# Tuning a minibinder against AmpD, one mutation at a time

AmpD is a bacterial 1,6-anhydro-N-acetylmuramyl-L-alanine amidase, an enzyme that helps recycle cell wall fragments.

Target sequence: MPSFTEIRRPSPNFSATPAHEKLGVCFHHSVMDFEATILHMLSPESRVSYHVLIGADGTRATLVPDDHVAWHAGVSSFHGRNNCNAFLLGVSFAVDTRTTPLTTAQIASALDWLAPRWLRHGWTPACMTDHRQVAPGRKDDLAPREWLRLLAAISEHFLPVV

The starting point was a 93-residue minibinder: GLTPDEVAQRVGNARMQAMFQRQIDIVQRELDRAKAARNPDPEDIAFLEQVLRALIALYRYNRRNPFRGRPSSPGDALNPNSPAAQRARRARR

Folding the sequences together gives this model.
Amino acid sequence: MPSFTEIRRPSPNFSATPAHEKLGVCFHHSVMDFEATILHMLSPESRVSYHVLIGADGTRATLVPDDHVAWHAGVSSFHGRNNCNAFLLGVSFAVDTRTTPLTTAQIASALDWLAPRWLRHGWTPACMTDHRQVAPGRKDDLAPREWLRLLAAISEHFLPVV
Amino acid sequence: GLTPDEVAQRVGNARMQAMFQRQIDIVQRELDRAKAARNPDPEDIAFLEQVLRALIALYRYNRRNPFRGRPSSPGDALNPNSPAAQRARRARR
């Protein structure tokens, strides 16, 4: 089984109450590289954060604990429900998917991160989305082809063989 | 009959199902074009075939296992009295 480096870089940009509902995941791309993104998320002035950032080699930085609300989605809606920060965990890739594909390591690391949570929360692929879909017209992450690549990988990994 | 929440959930699930069907149709057409291209790219064809299989599996799975999260409306959250839900509603003015 692949093993991925995990580091903690606690962001001050979160809401502790009420507890995060963990109904699914909203995927992002950060545009900036791994370290630059972390520094941005650690700055209180940015007022943004993800739960997790995944670097090009699959290394994960935890920025906000799952039980806290990260500030990643902005004005958003998913399945008719507003304020996706409250109920979707925010996972970002340190890449600009408009110009650069997700690496095999990033996809594998996302699957590794999802696996215990998939089981714990009873997620299905309908619980997975990206920033572009929850904030249409306002956000463009992930690029549509890269979203389909990620979604195909998620489906192949978690759905029963038919 | 159905409660307003049940109606909204069914509408959301139907929209998700329609979205998967549209994506399947689009990817199928892209695959057909890629196979018919003057210089077919086997890696692009393999990618489109993988995506098509995944979308069909998702369509079938979602039909049998619809999303169970509650649809959102003013005052209708999993914890509608939570300070975060109330702040989110006020911030959308």

The site on AmpD combined a helical face, running from R145 to E156, with a neighbouring patch that included F78, H79, R81 and T124 through C127. The binder's second helix lay along the helical face, while its first helix and the loop after the second reached the patch.

All structures and changes in binding described here were computed, and none was measured. Each candidate was compared with the reference, meaning the best design up to that point.

## Candidate 1: F47W

With F47W, interaction with the target was predicted to be disfavoured. In the reference, F47 on the binder's second helix lay against the target's R145 and R149, whose long side chains offer a good surface for an aromatic ring. The tryptophan variant yielded no reliable pose, so its contacts could not be read. The larger ring may simply not have fitted.

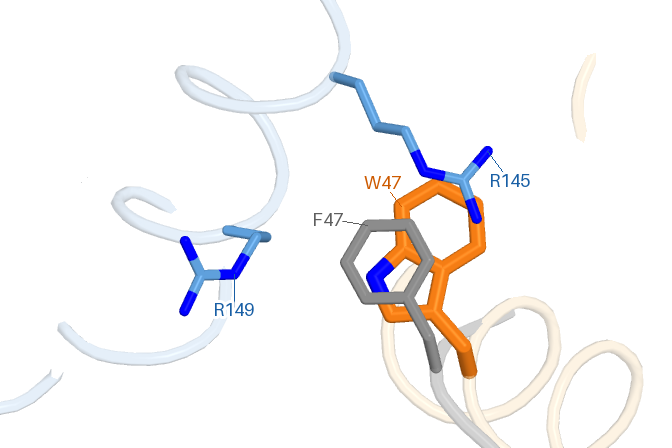
F47W beside target residues R145 and R149, with the old side chain in gray, the new one in orange and the target's residues in blue. Dashes in these pictures mark polar contacts in a single prediction; the text follows the consensus of the predictions, so the two can differ.

## Candidate 2: V51L

The binder carrying V51L underperformed the reference in predicted binding. V51 sat one helical turn from F47 and rested on the target's L148. Leucine is also hydrophobic but reaches farther, which could be a liability where two helices already meet closely. Crowding was only a guess, because this variant could not be placed with confidence either.

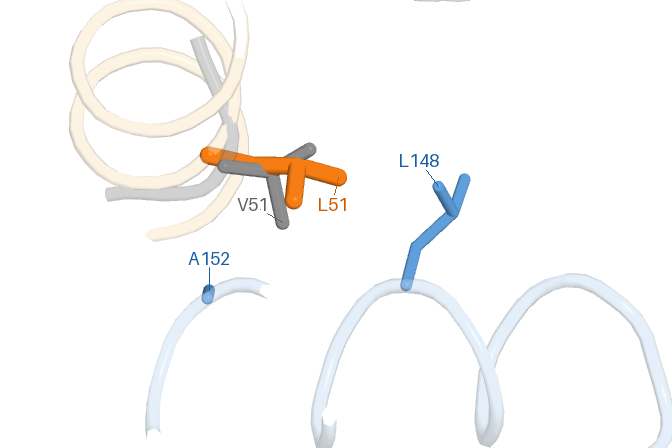
V51L with target residues L148 and A152.

## Candidate 3: A77E

Our calculations indicated that A77E was roughly neutral toward complex formation. A77, in the binder's third helix, had no consistent contact with AmpD, and glutamate only brushed the target's N82 and N83. The pose moved, and the binder's D76 gained a backbone hydrogen bond to N83, but this brought no clear advantage. The starting design remained the reference.

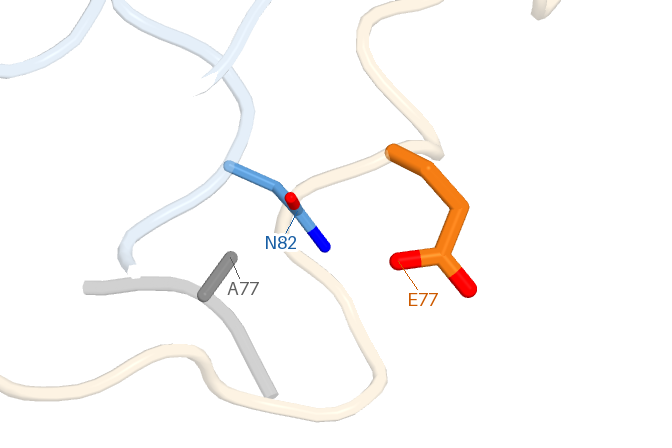
A77E near target residue N82, with the old binder laid onto the new pose.

## Candidate 4: S72A

I'd call S72A neutral for predicted binding. Serine at this binder loop position leaned on the target's R81, and alanine did the same, suggesting that the hydroxyl contributed little in this design. The binder also repositioned, bringing its L78 against the target's T17 without a net benefit.

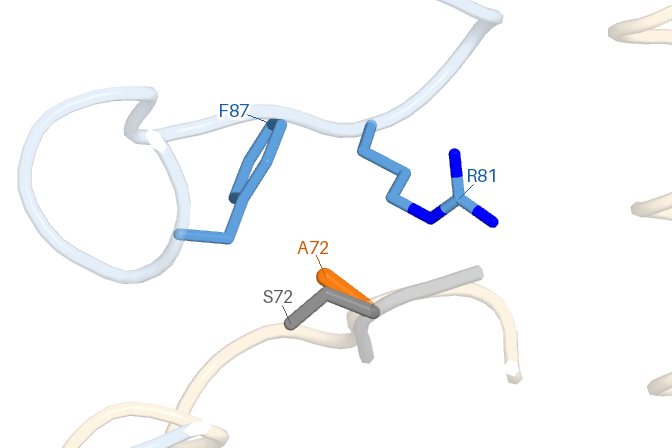
S72A with target residues R81 and F87, with the old binder laid onto the new pose.

## Candidate 5: P71A

After P71A, the computed affinity was about the same. The binder's loop proline had only grazed the target's R81, and alanine made no lasting contact. As the pose adjusted, binder residues F20 and V27 picked up the target's A126 and L148, respectively, while binder Y61 lost target P125. Those changes may have offset one another.

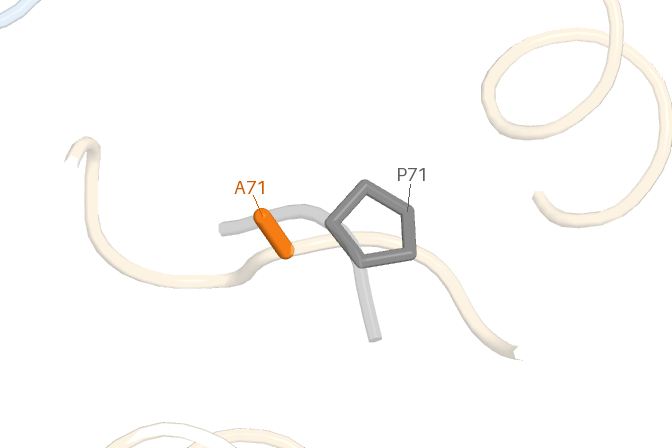
P71A with the old binder laid onto the new pose and no target residue close enough to draw.

## Candidate 6: S72V

Swapped into the reference, S72V did not appreciably alter predicted binding. The branched valine kept only a glancing contact with the target's R81, and a change in pose put the binder's M16 against the target's A126. With serine, alanine and valine all faring alike, position 72 seemed tolerant of small side chains.

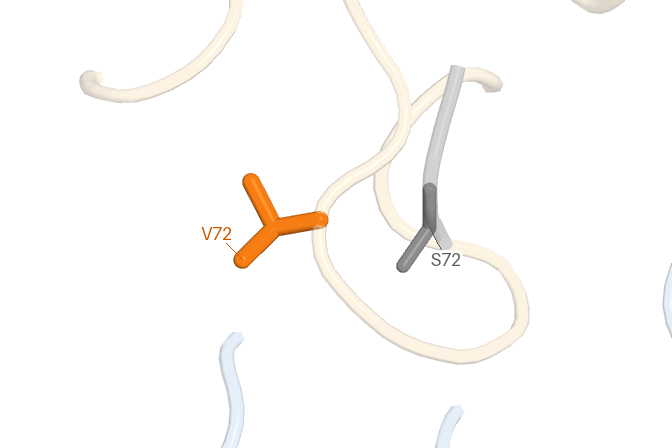
S72V with the old binder laid onto the new pose and no target residue within drawing range.

## Candidate 7: Q50R

With Q50R, interaction with the target was predicted to be strongly favoured. Q50, on the binder's second helix, had rested against the target's E156 and hydrogen-bonded to it. Arginine kept the packing and formed a salt bridge with that glutamate, accompanied by a shift in pose.

The likely explanation was charge complementarity: a long, positive side chain replaced a neutral one opposite an acidic residue. Q50R was carried forward in the new reference.

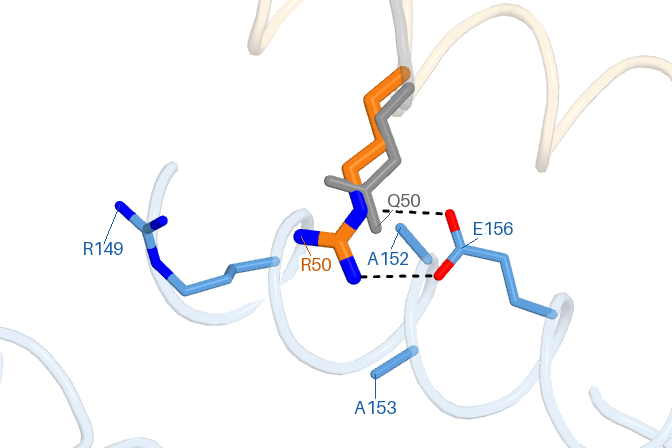
Q50R with target residues R149, A152, A153 and E156.

## Candidate 8: D44F

Carrying D44F, the binder fell far short of the reference in modelled binding. D44, also on the second helix, had formed a salt bridge with the target's R145. Phenylalanine removed the negative charge and introduced a bulky hydrophobic ring, and no trustworthy pose emerged. This candidate alone could not distinguish the cost of losing the charge from that of adding the ring.

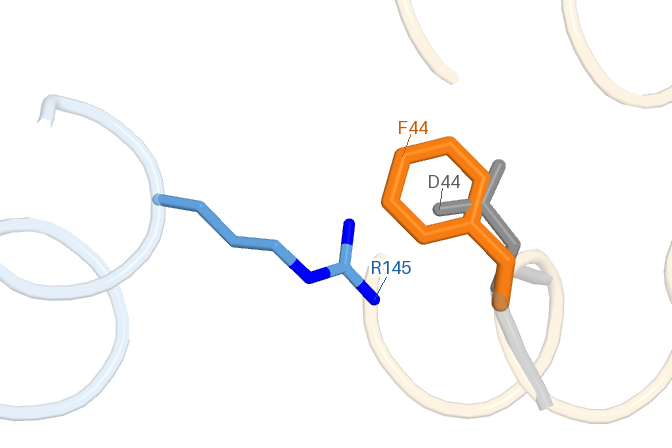
D44F near target residue R145, with the variant laid onto the earlier design's pose.

## Candidate 9: A84P

Our calculations indicated that A84P made little difference to complex formation. Neither alanine nor proline at this position in the binder's fourth helix held a stable contact with AmpD. Proline can disrupt a helix, and the pose did move, but any local effect apparently mattered little to the interface.

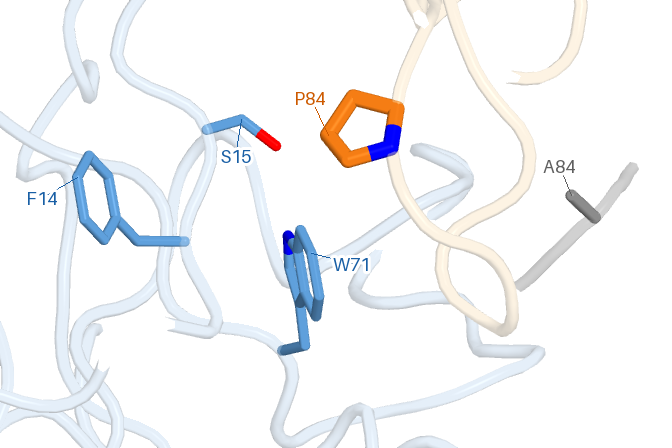
A84P with target residues F14, S15 and W71, with the old binder laid onto the new pose.

## Candidate 10: L58I

I'd call L58I a big winner for predicted binding. In the reference, L58 on the binder's second helix touched the target's P125 and L159. After a shift in pose, isoleucine contacted P125, L151 and S155.

The two side chains are isomers, but isoleucine branches closer to the backbone, and that shape may have suited this largely hydrophobic patch. The contacts did not fully explain the size of the gain, since leucine had also reached L151 and S155 in the starting design. The reference became Q50R+L58I.

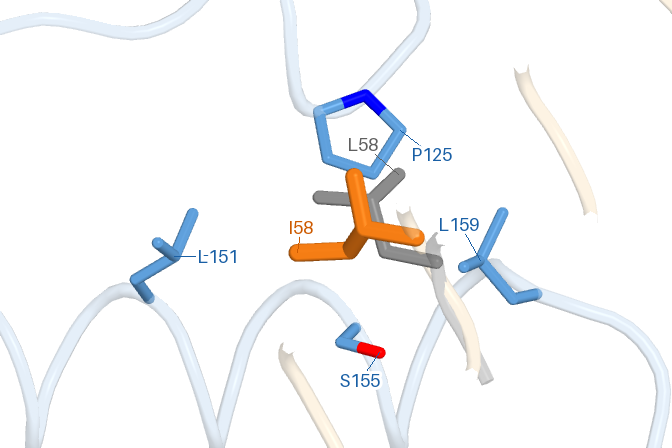
L58I with target residues P125, L151, S155 and L159.

## Candidate 11: V51L

After V51L, this time on the Q50R+L58I background, the predicted affinity was much lower. Leucine still met the target's L148, as valine had, but the binder moved. Its R50 lost contact with the target's A152, while its R70 gained a backbone hydrogen bond to the target's R81.

A plausible reading was that the longer side chain pushed the helix out of its preferred seat. That would also fit the setback with the same mutation in the starting design. Valine stayed.

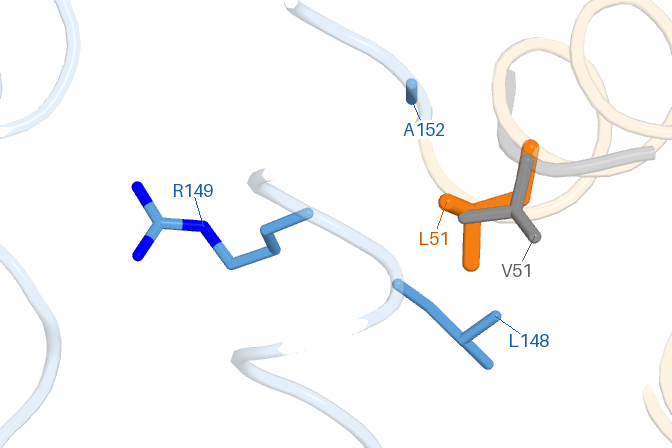
V51L with target residues L148, R149 and A152.

## Candidate 12: G69I

Introduced into the reference, G69I boosted predicted binding. Glycine in the binder's loop had made no sustained contact with AmpD, whereas isoleucine nestled against the target's L23, F78, R81 and F87. It probably helped by covering a mostly hydrophobic surface that glycine had left unused.

The pose changed too. Binder R15 gained contact with target H79, binder F67 with target A126, and binder R70 made a backbone hydrogen bond to target R81. The reference became Q50R+L58I+G69I.

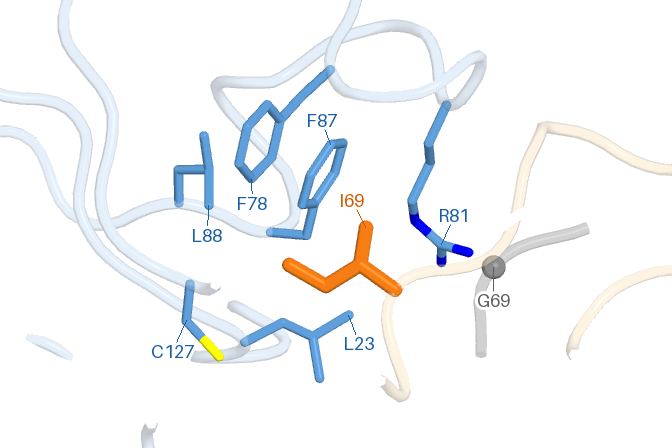
G69I with target residues L23, F78, R81, F87, L88 and C127, with the old binder laid onto the new pose.

## Candidate 13: Q23S

With Q23S, interaction with the target was predicted to be essentially unaffected. Q23, on the binder's first helix, had only skimmed the target's L148, and the shorter serine made no regular contact. Such a marginal touch was apparently easy to give up.

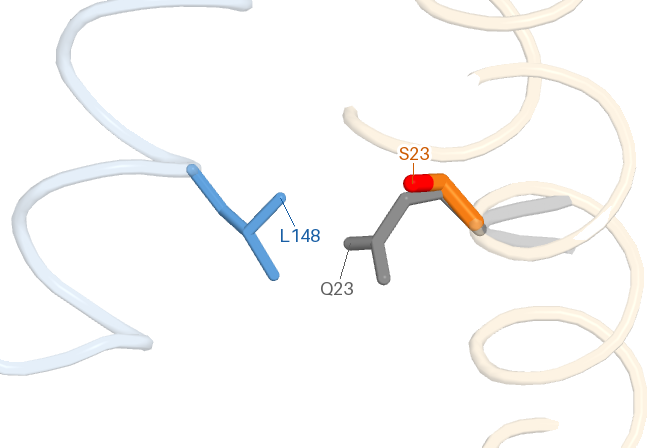
Q23S near target residue L148.

## Candidate 14: I58R

The I58R binder trailed the reference in computed binding. In that reference, the binder's I58 sat against the target's P125, L151, S155 and L159. Arginine kept P125 and L151 and reached A126, but lost S155 and L159.

The rest of the binder shifted. Its N62 and F67 gained the target's A126 and F78, respectively, but its first helix gave ground: R15 and M19 lost target H79, and M16 lost target A126. A long, charged side chain with no acidic partner probably suited this patch poorly, so isoleucine stayed.

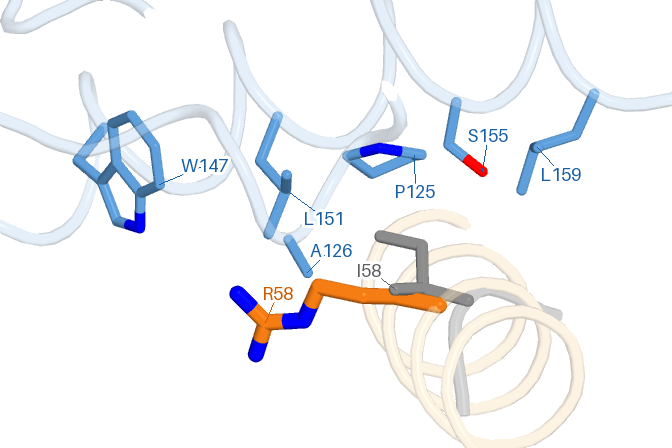
I58R with target residues P125, A126, W147, L151, S155 and L159.

## Candidate 15: D44S

Our calculations indicated that D44S left complex formation about as favourable as before. The binder lost its salt bridge to the target's R145, and serine made no steady contact in its place. That pairing therefore seemed dispensable here. Although D44F was tested on an earlier background, its large penalty now looked more attributable to the bulky ring than to the missing charge.

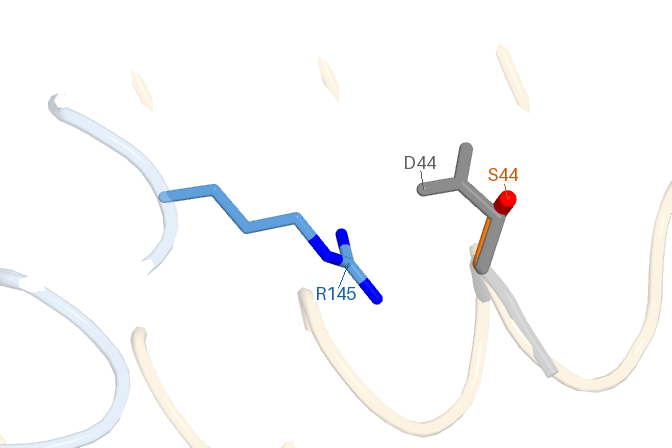
D44S near target residue R145.

## Candidate 16: R70K

I'd call R70K a draw in predicted binding. R70, in the binder's loop, had a backbone hydrogen bond to the target's R81 but also placed one positive charge near another. Lysine lost the hydrogen bond and only lightly touched the target's H79 and R81. Less repulsion may have balanced the lost bond, or neither may have mattered much. Arginine was retained.

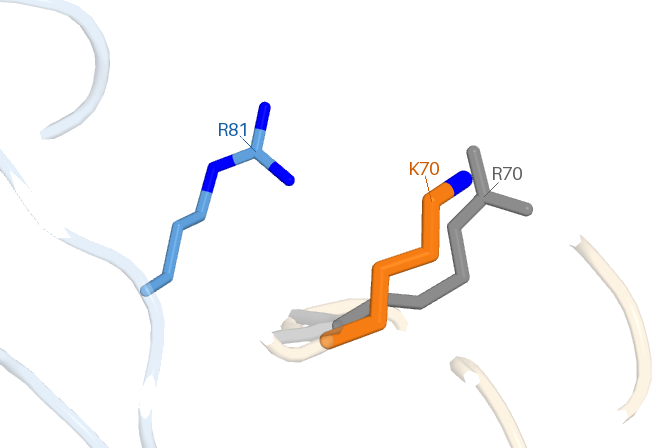
R70K beside target residue R81.

## The final design

The best design was Q50R+L58I+G69I: GLTPDEVAQRVGNARMQAMFQRQIDIVQRELDRAKAARNPDPEDIAFLERVLRALIAIYRYNRRNPFRIRPSSPGDALNPNSPAAQRARRARR

It was predicted to bind far better than the starting design, and its interface was modelled with confidence.

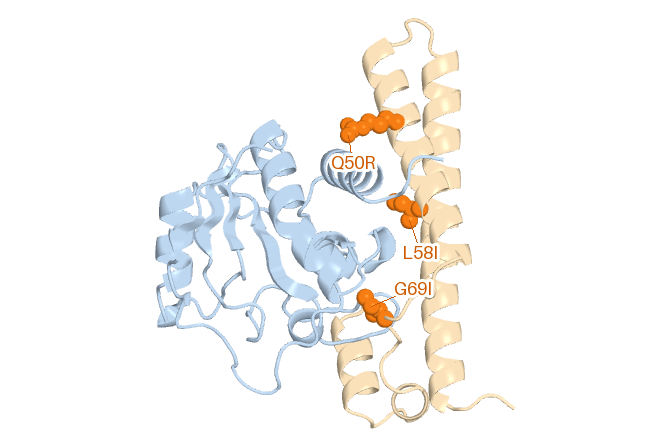
The final complex, with the target in pale blue, the binder in pale orange and the side chains that differ from the start as orange spheres.

## What AmpD wants from a binder

Along the target's helical face, the predictions favoured a second helix with closely fitted side chains. That meant phenylalanine at binder position 47 against R145 and R149, arginine at 50 to pair with E156, compact valine at 51 against L148, and isoleucine at 58 among P125, L151, S155 and L159.

On the neighbouring patch, they favoured a hydrophobic isoleucine at binder position 69, against L23, F78, R81 and F87. Binder residues R15, M16, M19, F20, A54, Y61 and F67 also lined the modelled interface, although their preferences went untested. Positions 23, 70, 71, 72, 77 and 84 tolerated the substitutions tried, and position 44 accepted either aspartate or serine.

The predictions argued against tryptophan at binder position 47, leucine at 51, phenylalanine at 44 and arginine at 58. Overall, they favoured adding bulk where target surface lay unused, preserving the fit where the helices already met, and placing a new positive charge opposite an acidic partner.